# Nanobody recognition of a MobA-like protein

The target was a MobA-like NTP transferase domain-containing protein from Pseudomonas.

Target sequence: MFALVLAAGRSRRFDGDKRKALLPCGRTLLTACLETAGKVFTETGVVLREDDEVQTLGIPSKVTIIRCKHADLGMGHSLAAGIAAALNSSADAVAILLADMPWIEPQTLRDLARLADPQRIALPMHEGQRGHPVIIGRRFWPRLLALEGDQGAKALITNNPAFCDVMNCDDPGVLRDADTRSALAIACRQHLTAGRD

Starting nanobody: EVQLVESGGGLVQPGGSLTLSCAASGFTFSTIFMAWYRQAPGKKRELVAGIIDDGRTYYMDSVKGRFTISRDNAKNSVYLQMNSLRAEDTAVYYCAALDIVTTPKPYWGQGTLVTVSS

A model of the two together, with the target as the first chain:
């Protein structure tokens, strides 16, 4: 299984670089996402902008760094760059994670990983809402390679419902992101109130 | 049995051109993702270009604008036109096929050597 963390977006609504914002545990958002992915998945990659200073981002040494030259043109380019890296691996499925969603429990990721199938798509649902990450079998990777602009995996999922496995879960972290500093503070309070770190 | 046979490698000067060909047999070509990978000495194999069944393509950043992948479904063949070749393009080039209907594991050719040297 290849875990792909998309981290090349600009923090336009966040004061400063969102990837470097601190959680109560003392880790940055990006480091927390990468460490959680590394506990569950055998291979982890992070998609960064071409101009990122990698040494400032606290990226664990085992994480593959994937530079996307056209990341500013949209999410589709970042995802395509990440899938190209996954095609260089022996993995049969990719987990697509967002760098601003550090609150997904490792057990939720392990449960999703058990649904991984080279011919299928798996995604979580919490309280009737589809969440992240999405696990995409190798069958669908060529379609993701061809993505451009702001295209994401949503159209692939919507157009292939017969290949989708939806896992209901009690983890609100699959829906919880942080687009602003105030949203980050709220998400941190919600996570701590639920008895999570 | 699935077979992939590459041809067209050789020695070329910087700025030169080559066309690689890959003939595929033993599967239904119209459902296959076809790709070219390369492996330089002492380096890991890397994806260079890919083409899906509807003709959409992918290129690694360092070859965009210089390389063109194409396919001929009637001949079960894929081609890589390589222009403006550079010393860093020196590698063994492998054709790969992924049958997205039957199995996710790629099939590999034996490789063809491209040497860019003055």
């Amino acid at each position: 299984m290849f875990a792909l963390v998309l981290a090349a977006g600009r923090s336009r609504r966040f004061d400063g670089d969102k990837r470097k914002a601190l959680l109560p545990c003392g880790r940055t958002l990006l480091t927390a996402c990468l460490e959680t992915a590394g506990k569950v998945f055998t291979e982890t990659g992070v998609v960064l902008r071409e101009d990122d200073e990698v040494q400032t981002l606290g990226i664990p040494s085992k994480v593959t760094i994937i530079r996307c030259k056209h990341a500013d043109l949209g999410m589709g380019h970042s995802l395509a760059a990440g899938i190209a890296a996954a095609l260089n691996s022996s993995a049969d499925a990719v987990a697509i994670l967002l760098a601003d969603m550090p609150w997904i429990e490792p057990q939720t990721l392990r449960d999703l990983a058990r649904l991984a199938d080279p011919q299928r798509i798996a995604l979580p649902m919490h309280e009737g809402q589809r969440g992240h990450p999405v696990i995409i079998g190798r069958r669908f990777w060529p379609r993701l390679l061809a993505l451009e602009g702001d295209q994401g995996a949503k159209a692939l999922i919507t157009n292939n419902p017969a290949f989708c496995d939806v896992m209901n879960c009690d983890d609100p972290g699959v829906l919880r992101d942080a687009d602003t500093r105030s949203a980050l503070a709220i998400a941190c309070r919600q996570h701590l109130t639920a008895g999570r770190d | 049995e699935v077979q992939l046979v590459e041809s067209g490698g050789g020695l070329v000067q910087p700025g030169g051109s080559l066309t690689l060909s890959c003939a595929a047999s033993g599967f239904t070509f119209s459902t296959i993702f076809m790709a070219w990978y390369r492996q330089a000495p002492g380096k890991k194999r890397e994806l260079v270009a890919g083409i899906i069944d509807d003709g959409r393509t992918y290129y690694m950043d360092s070859v965009k604008g210089r390389f063109t992948i194409s396919r001929d479904n009637a001949k079960n063949s894929v081609y890589l036109q390589m222009n403006s070749l550079r010393a860093e393009d020196t590698a063994v080039y492998y054709c790969a096929a992924l049958d997205i209907v039957t199995t996710p594991k790629p099939y590999w050719g034996q490789g063809t050597l491209v040497t860019v040297s003055s």

The site comprised the target's helical residues Ala84, Leu87, Asn88, Arg138, Arg139, Pro142, Arg143, Leu145 and Ala146, with Lys69, Pro118 and Gln119 in loops. Numbering is sequential along each chain, without an antibody scheme. All structures and outcomes were computed, and none was confirmed by experiment. Each design was compared with the template, the best sequence so far.

## p.Pro104Gly + p.Pro106Ile

Two prolines in the binder's CDR3 were replaced. Pro104 had rested against target Pro118 and Arg138, its backbone hydrogen-bonded to the latter, while Pro106 only grazed Arg138. The design ranked better and became the template. Gly104 kept the hydrogen bond, and binder Leu98 gained contact with target Pro142, perhaps because a more flexible loop settled differently.

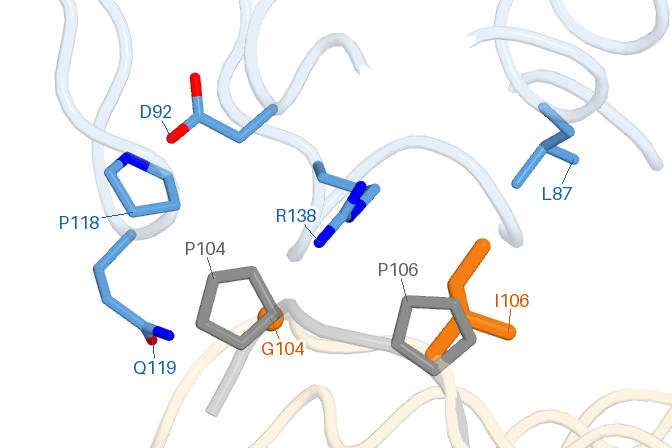
Mutations p.Pro104Gly + p.Pro106Ile near target Pro118 and Arg138, with old side chains gray, new ones orange and target residues blue. In every panel, a dashed line is a polar contact in that particular model; some don't hold up in repeat predictions, and the text doesn't count them.

## p.Leu98Gly + p.Val101Ile + p.Ile106Thr

In CDR3, Leu98 had lain against target Arg138 and Pro142, whereas Val101 and Ile106 made only glancing contacts. The design ranked far worse, and no reliable complex emerged. Removing the leucine side chain plausibly cost most, although it was not tested alone.

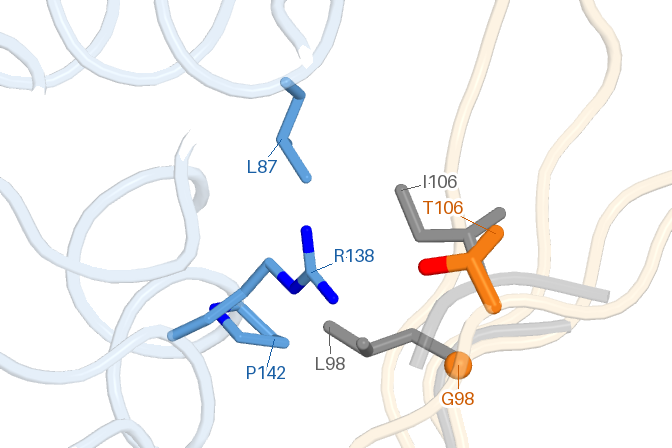
Mutations p.Leu98Gly + p.Ile106Thr, laid onto the template's pose, near target Arg138 and Pro142.

## p.Ile52Phe + p.Ile106Leu

An aromatic ring replaced CDR2's Ile52, which had touched target Pro142, and the binder's peripheral Ile106 became its isomer. The pair was predicted to be very harmful. The binder's placement was uncertain, but phenylalanine may have been too bulky beside the helix.

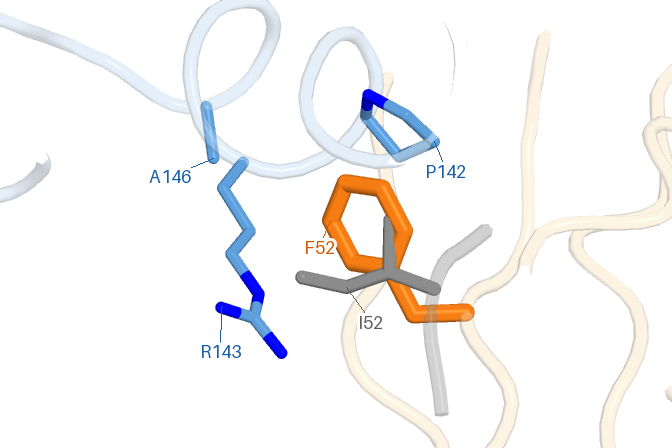
Mutation p.Ile52Phe beside target Pro142, Arg143 and Ala146.

## p.Arg56Trp + p.Ile106Gly

Binder Arg56 had leaned on target Ala146, close to the like charge of Arg143, and binder Ile106 had brushed target Arg138. Their replacement came out far behind in the prediction, with no dependable contacts to inspect. Any relief of repulsion was perhaps outweighed by tryptophan's bulk or a slacker CDR3.

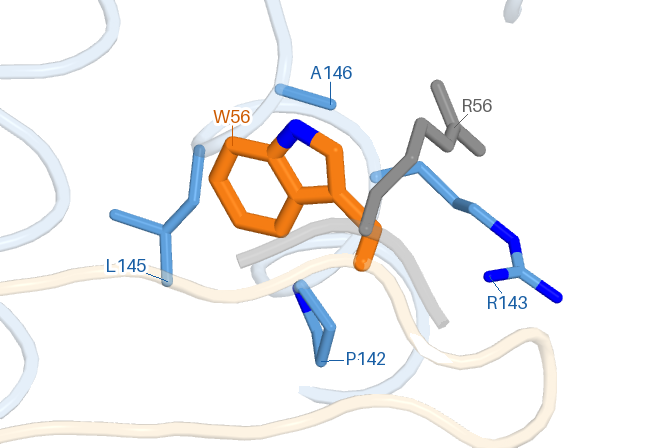
Mutation p.Arg56Trp near target Arg143 and Ala146.

## p.Tyr58Arg + p.Val101Ile

CDR2's Tyr58 had covered target Ala84 and Leu145, while binder Val101 skimmed target Gln119 and Arg139. These mutations were predicted to diminish binding sharply. The complex could not be modelled with confidence; a charged side chain probably suited that nonpolar patch poorly.

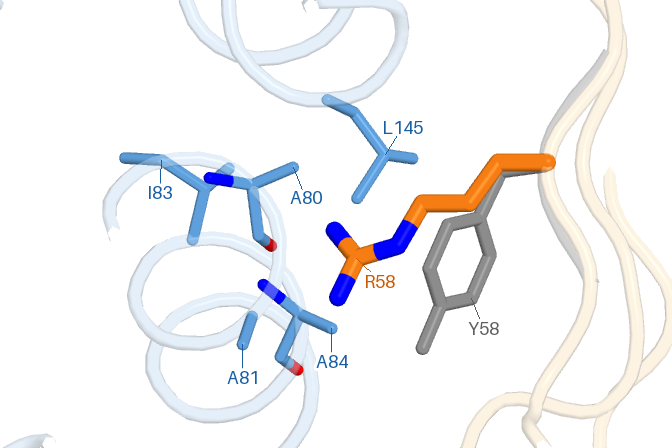
Mutation p.Tyr58Arg, laid onto the template's pose, near target Ala84 and Leu145.

## p.Asp53Leu + p.Ile100Tyr

Leucine replaced binder Asp53, the salt-bridge partner of target Arg143, and tyrosine replaced binder Ile100, which had adjoined target Arg139. The result ranked far worse and lacked a trustworthy orientation. Loss of the charge pair was a likely cause, though the larger tyrosine could have contributed.

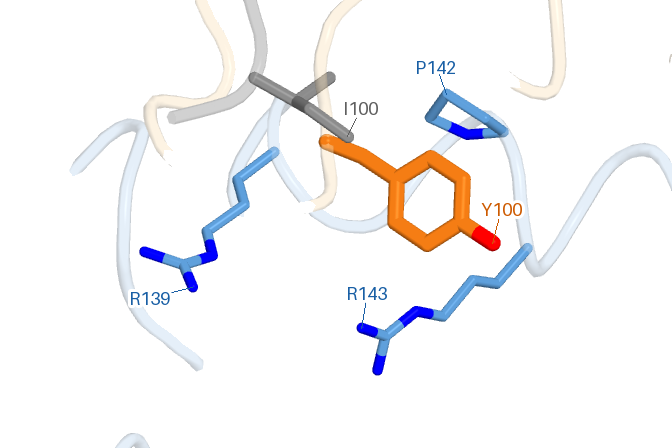
Mutation p.Ile100Tyr beside target Arg139, Pro142 and Arg143.

## p.Asp53Leu + p.Arg56Leu

Two CDR2 charges near target Arg143 were removed: the attracting Asp53 and the repelling Arg56, which also touched target Ala146. The prediction put this design far behind, without a settled binding mode. This second setback involving p.Asp53Leu suggested, without isolating it, that the salt bridge mattered.

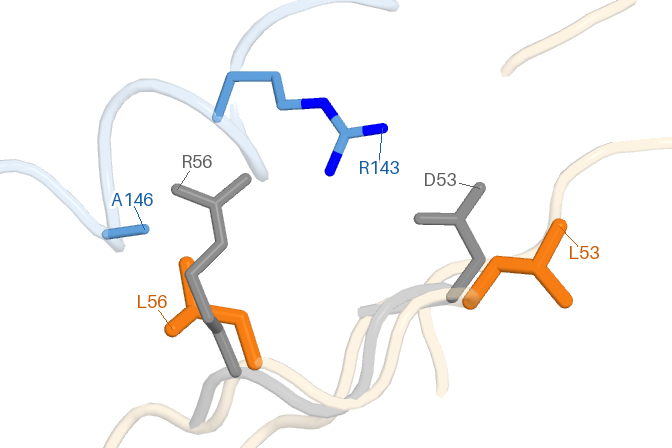
Mutations p.Asp53Leu + p.Arg56Leu near target Arg143 and Ala146.

## p.Phe33Ile + p.Tyr58Asp + p.Gly104Ala

Binder Phe33 had contacted target Leu87, Pro142 and Leu145, and binder Tyr58 had covered target Ala84 and Leu145. CDR3's Gly104 had bonded through its backbone to target Arg138. The combination was predicted to be severely harmful, and its geometry remained unresolved. Losing both rings presumably stripped much of the hydrophobic contact.

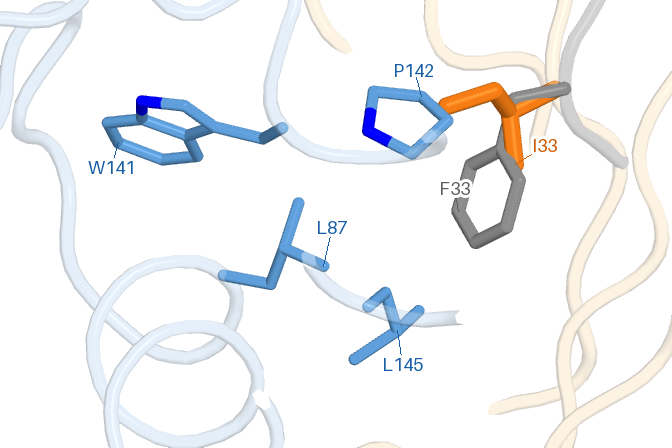
Mutation p.Phe33Ile, laid onto the template's pose, near target Leu87, Pro142 and Leu145.

## p.Tyr58Phe + p.Ile100Met + p.Thr103Ser

Binder Tyr58, over target Ala84 and Leu145, lost its hydroxyl. In CDR3, Ile100 had met target Arg139, and Thr103 had grazed target Gln119. The design ranked worse. Phe58 preserved the ring's contacts, Met100 lay against target Arg138 and Arg139 with a backbone hydrogen bond to Gln119, and Ser103 had no lasting partner. These contacts did not explain the decline.

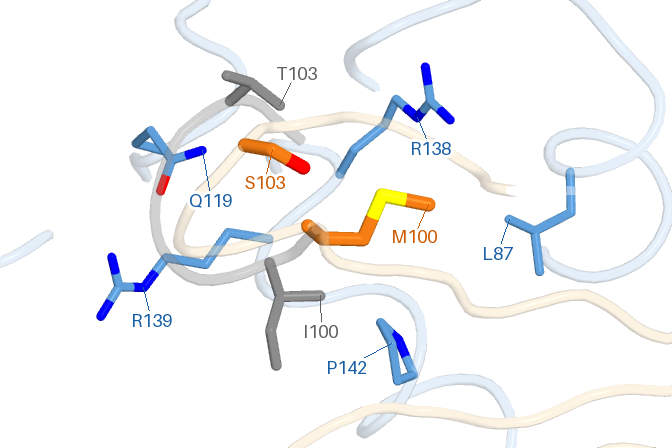
Mutations p.Ile100Met + p.Thr103Ser near target Gln119, Arg138 and Arg139.

## p.Ile52Asn + p.Thr102Pro + p.Ile106Met

On the binder, Ile52 had touched target Pro142, Thr102 had no stable contact, and Ile106 barely reached target Arg138. The three mutations were predicted to boost binding and were carried forward.

Asn52 stayed against target Pro142 and added a hydrogen bond to its backbone, while Pro102's backbone bonded to target Gln119. Met106 remained peripheral. Binder Asp99 gained a salt bridge with target Arg139 as binder Ile100 left that residue, and binder Arg56 no longer lay close to target Arg143. Better polar pairing probably helped, but no single mutation could be credited.

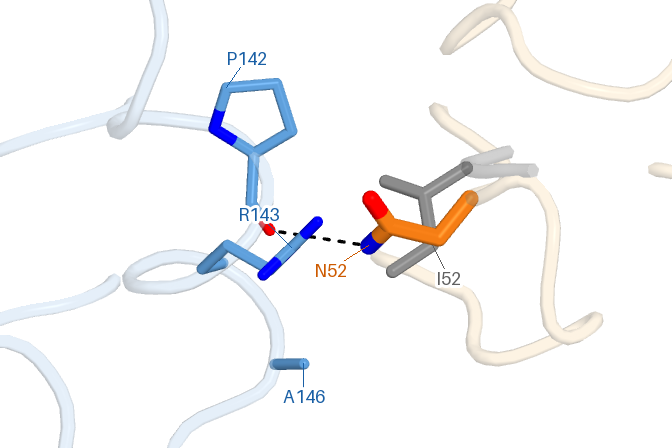
Mutation p.Ile52Asn beside target Pro142, Arg143 and Ala146.

## p.Tyr58Met + p.Asp99Met

Methionine replaced both binder Tyr58, which covered target Ala84 and Leu145, and binder Asp99, which paired with target Arg139. This design ranked far below the template and could not be placed reliably. Flexible, neutral chains presumably substituted poorly for a flat ring, a carboxylate, or both.

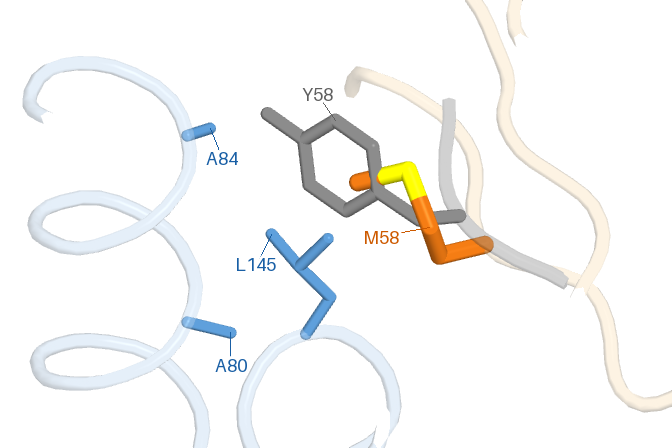
Mutation p.Tyr58Met near target Ala80, Ala84 and Leu145.

## p.Phe33Gln + p.Asn52Glu

Binder Phe33 had rested on target Pro142 and Leu145, and binder Asn52 had bonded to that proline's backbone. Predicted binding diminished greatly, leaving no credible complex. Glutamine offers less nonpolar surface, and glutamate's charged side chain cannot donate a hydrogen bond, so either could have been responsible.

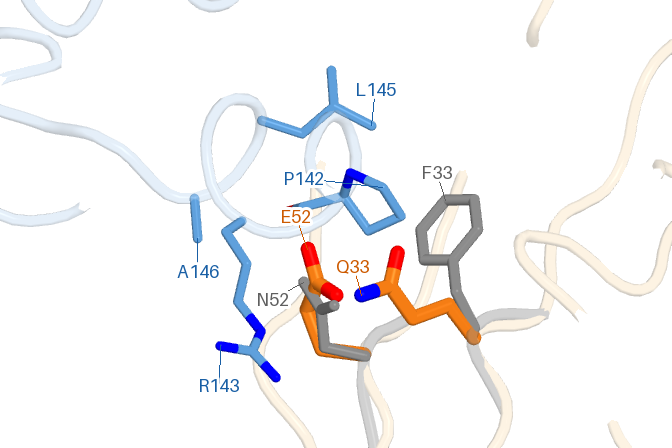
Mutations p.Phe33Gln + p.Asn52Glu, laid onto the template's pose, near target Pro142 and Leu145.

## p.Ile32Phe + p.Pro102Thr

CDR1's Ile32, which had no persistent contact, became aromatic, and binder Pro102, backbone-bonded to target Gln119, reverted to threonine. The design came out ahead in the prediction and became the template.

Phe32 likewise found no steady partner, and Thr102 only brushed target Gln119 and Arg139. However, the backbones of binder Ile100 and Val101 now bonded to Arg139, and Ile100 reached target Pro142, while binder Asp99 lost its salt bridge. The benefit therefore seemed indirect, through a rearranged CDR3.

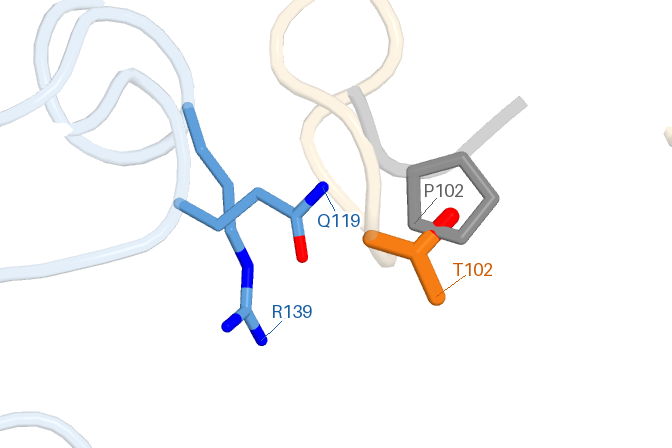
Mutation p.Pro102Thr near target Gln119 and Arg139.

## p.Thr102Glu + p.Gly104Tyr

Larger residues replaced binder Thr102, which skimmed target Gln119 and Arg139, and binder Gly104, backbone-bonded to target Arg138. The design ranked far worse. Glu102 made no stable contact, and Tyr104 traded the Arg138 bond for one to target Gln119, also touching Arg139. Despite some new contacts elsewhere, binder Tyr37 and Leu47 lost their packing against target Leu87, and binder Ile100 lost its bond to Arg139. The ring may have shifted the whole nanobody.

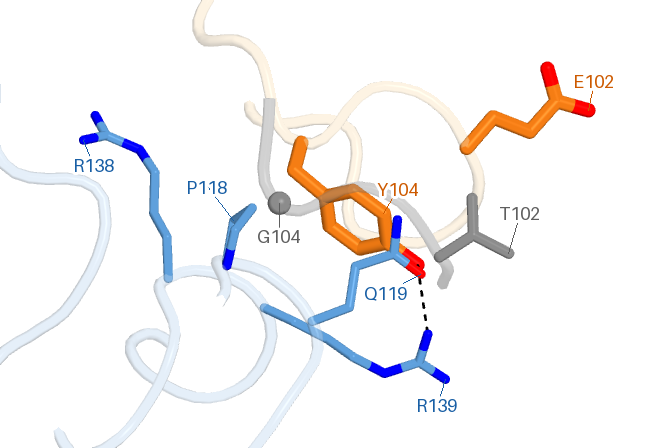
Mutations p.Thr102Glu + p.Gly104Tyr near target Gln119, Arg138 and Arg139.

## p.Asn52His + p.Gly104Arg + p.Met106Asp

Binder Asn52 and Gly104 had hydrogen-bonded to target Pro142 and Arg138, respectively, and binder Met106 had grazed target Leu87 and Arg138. Together the mutations were predicted to be highly harmful, and no convincing arrangement was found. Crowding by histidine, or another positive charge near the target's arginines, could account for this.

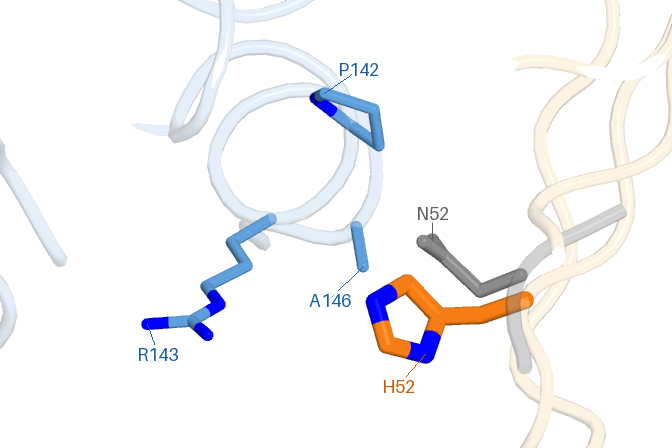
Mutation p.Asn52His beside target Pro142, Arg143 and Ala146.

## The final design: p.Ile32Phe + p.Ile52Asn + p.Pro104Gly + p.Pro106Met

The best design was the template established by p.Ile32Phe + p.Pro102Thr. With four net mutations, it ranked far better than the start, and its interface was predicted with confidence.

Final sequence: EVQLVESGGGLVQPGGSLTLSCAASGFTFSTFFMAWYRQAPGKKRELVAGINDDGRTYYMDSVKGRFTISRDNAKNSVYLQMNSLRAEDTAVYYCAALDIVTTGKMYWGQGTLVTVSS

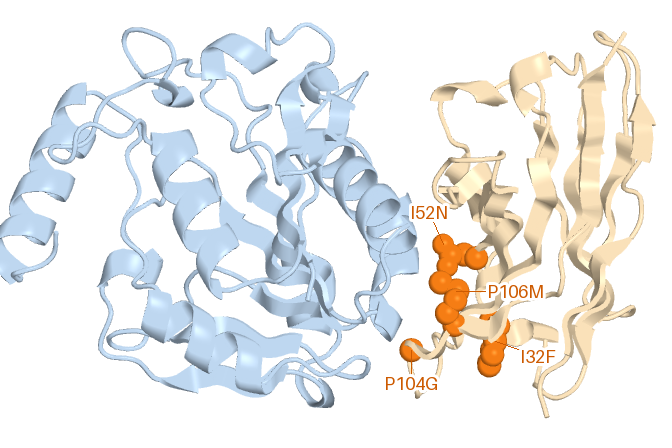
The final complex, with the target pale blue, the binder pale orange and side chains differing from the start as orange spheres.

## What the target asks of a binder

The predictions favored hydrophobic cover for target Ala84, Leu87, Pro142 and Leu145, supplied by the binder's aromatic Phe33 and Tyr58 and its aliphatic Leu98 and Ile100. Framework Tyr37 and Leu47, never varied, added packing and hydrogen bonds to target Leu87 and Asn88.

Around that patch, they favored a compact hydrogen-bond donor at binder position 52, glycine at 104, and a CDR3 backbone able to bond to target Arg138 and Arg139. They also favored keeping binder Arg56 against target Ala146 and retaining binder Asp53, although its earlier salt bridge was not among the final contacts.

Designs fell far behind when they removed the rings at binder positions 33 or 58, stripped Leu98, or placed bulky side chains at 52 or 104. Because mutations always came in groups, each of these preferences remains an inference.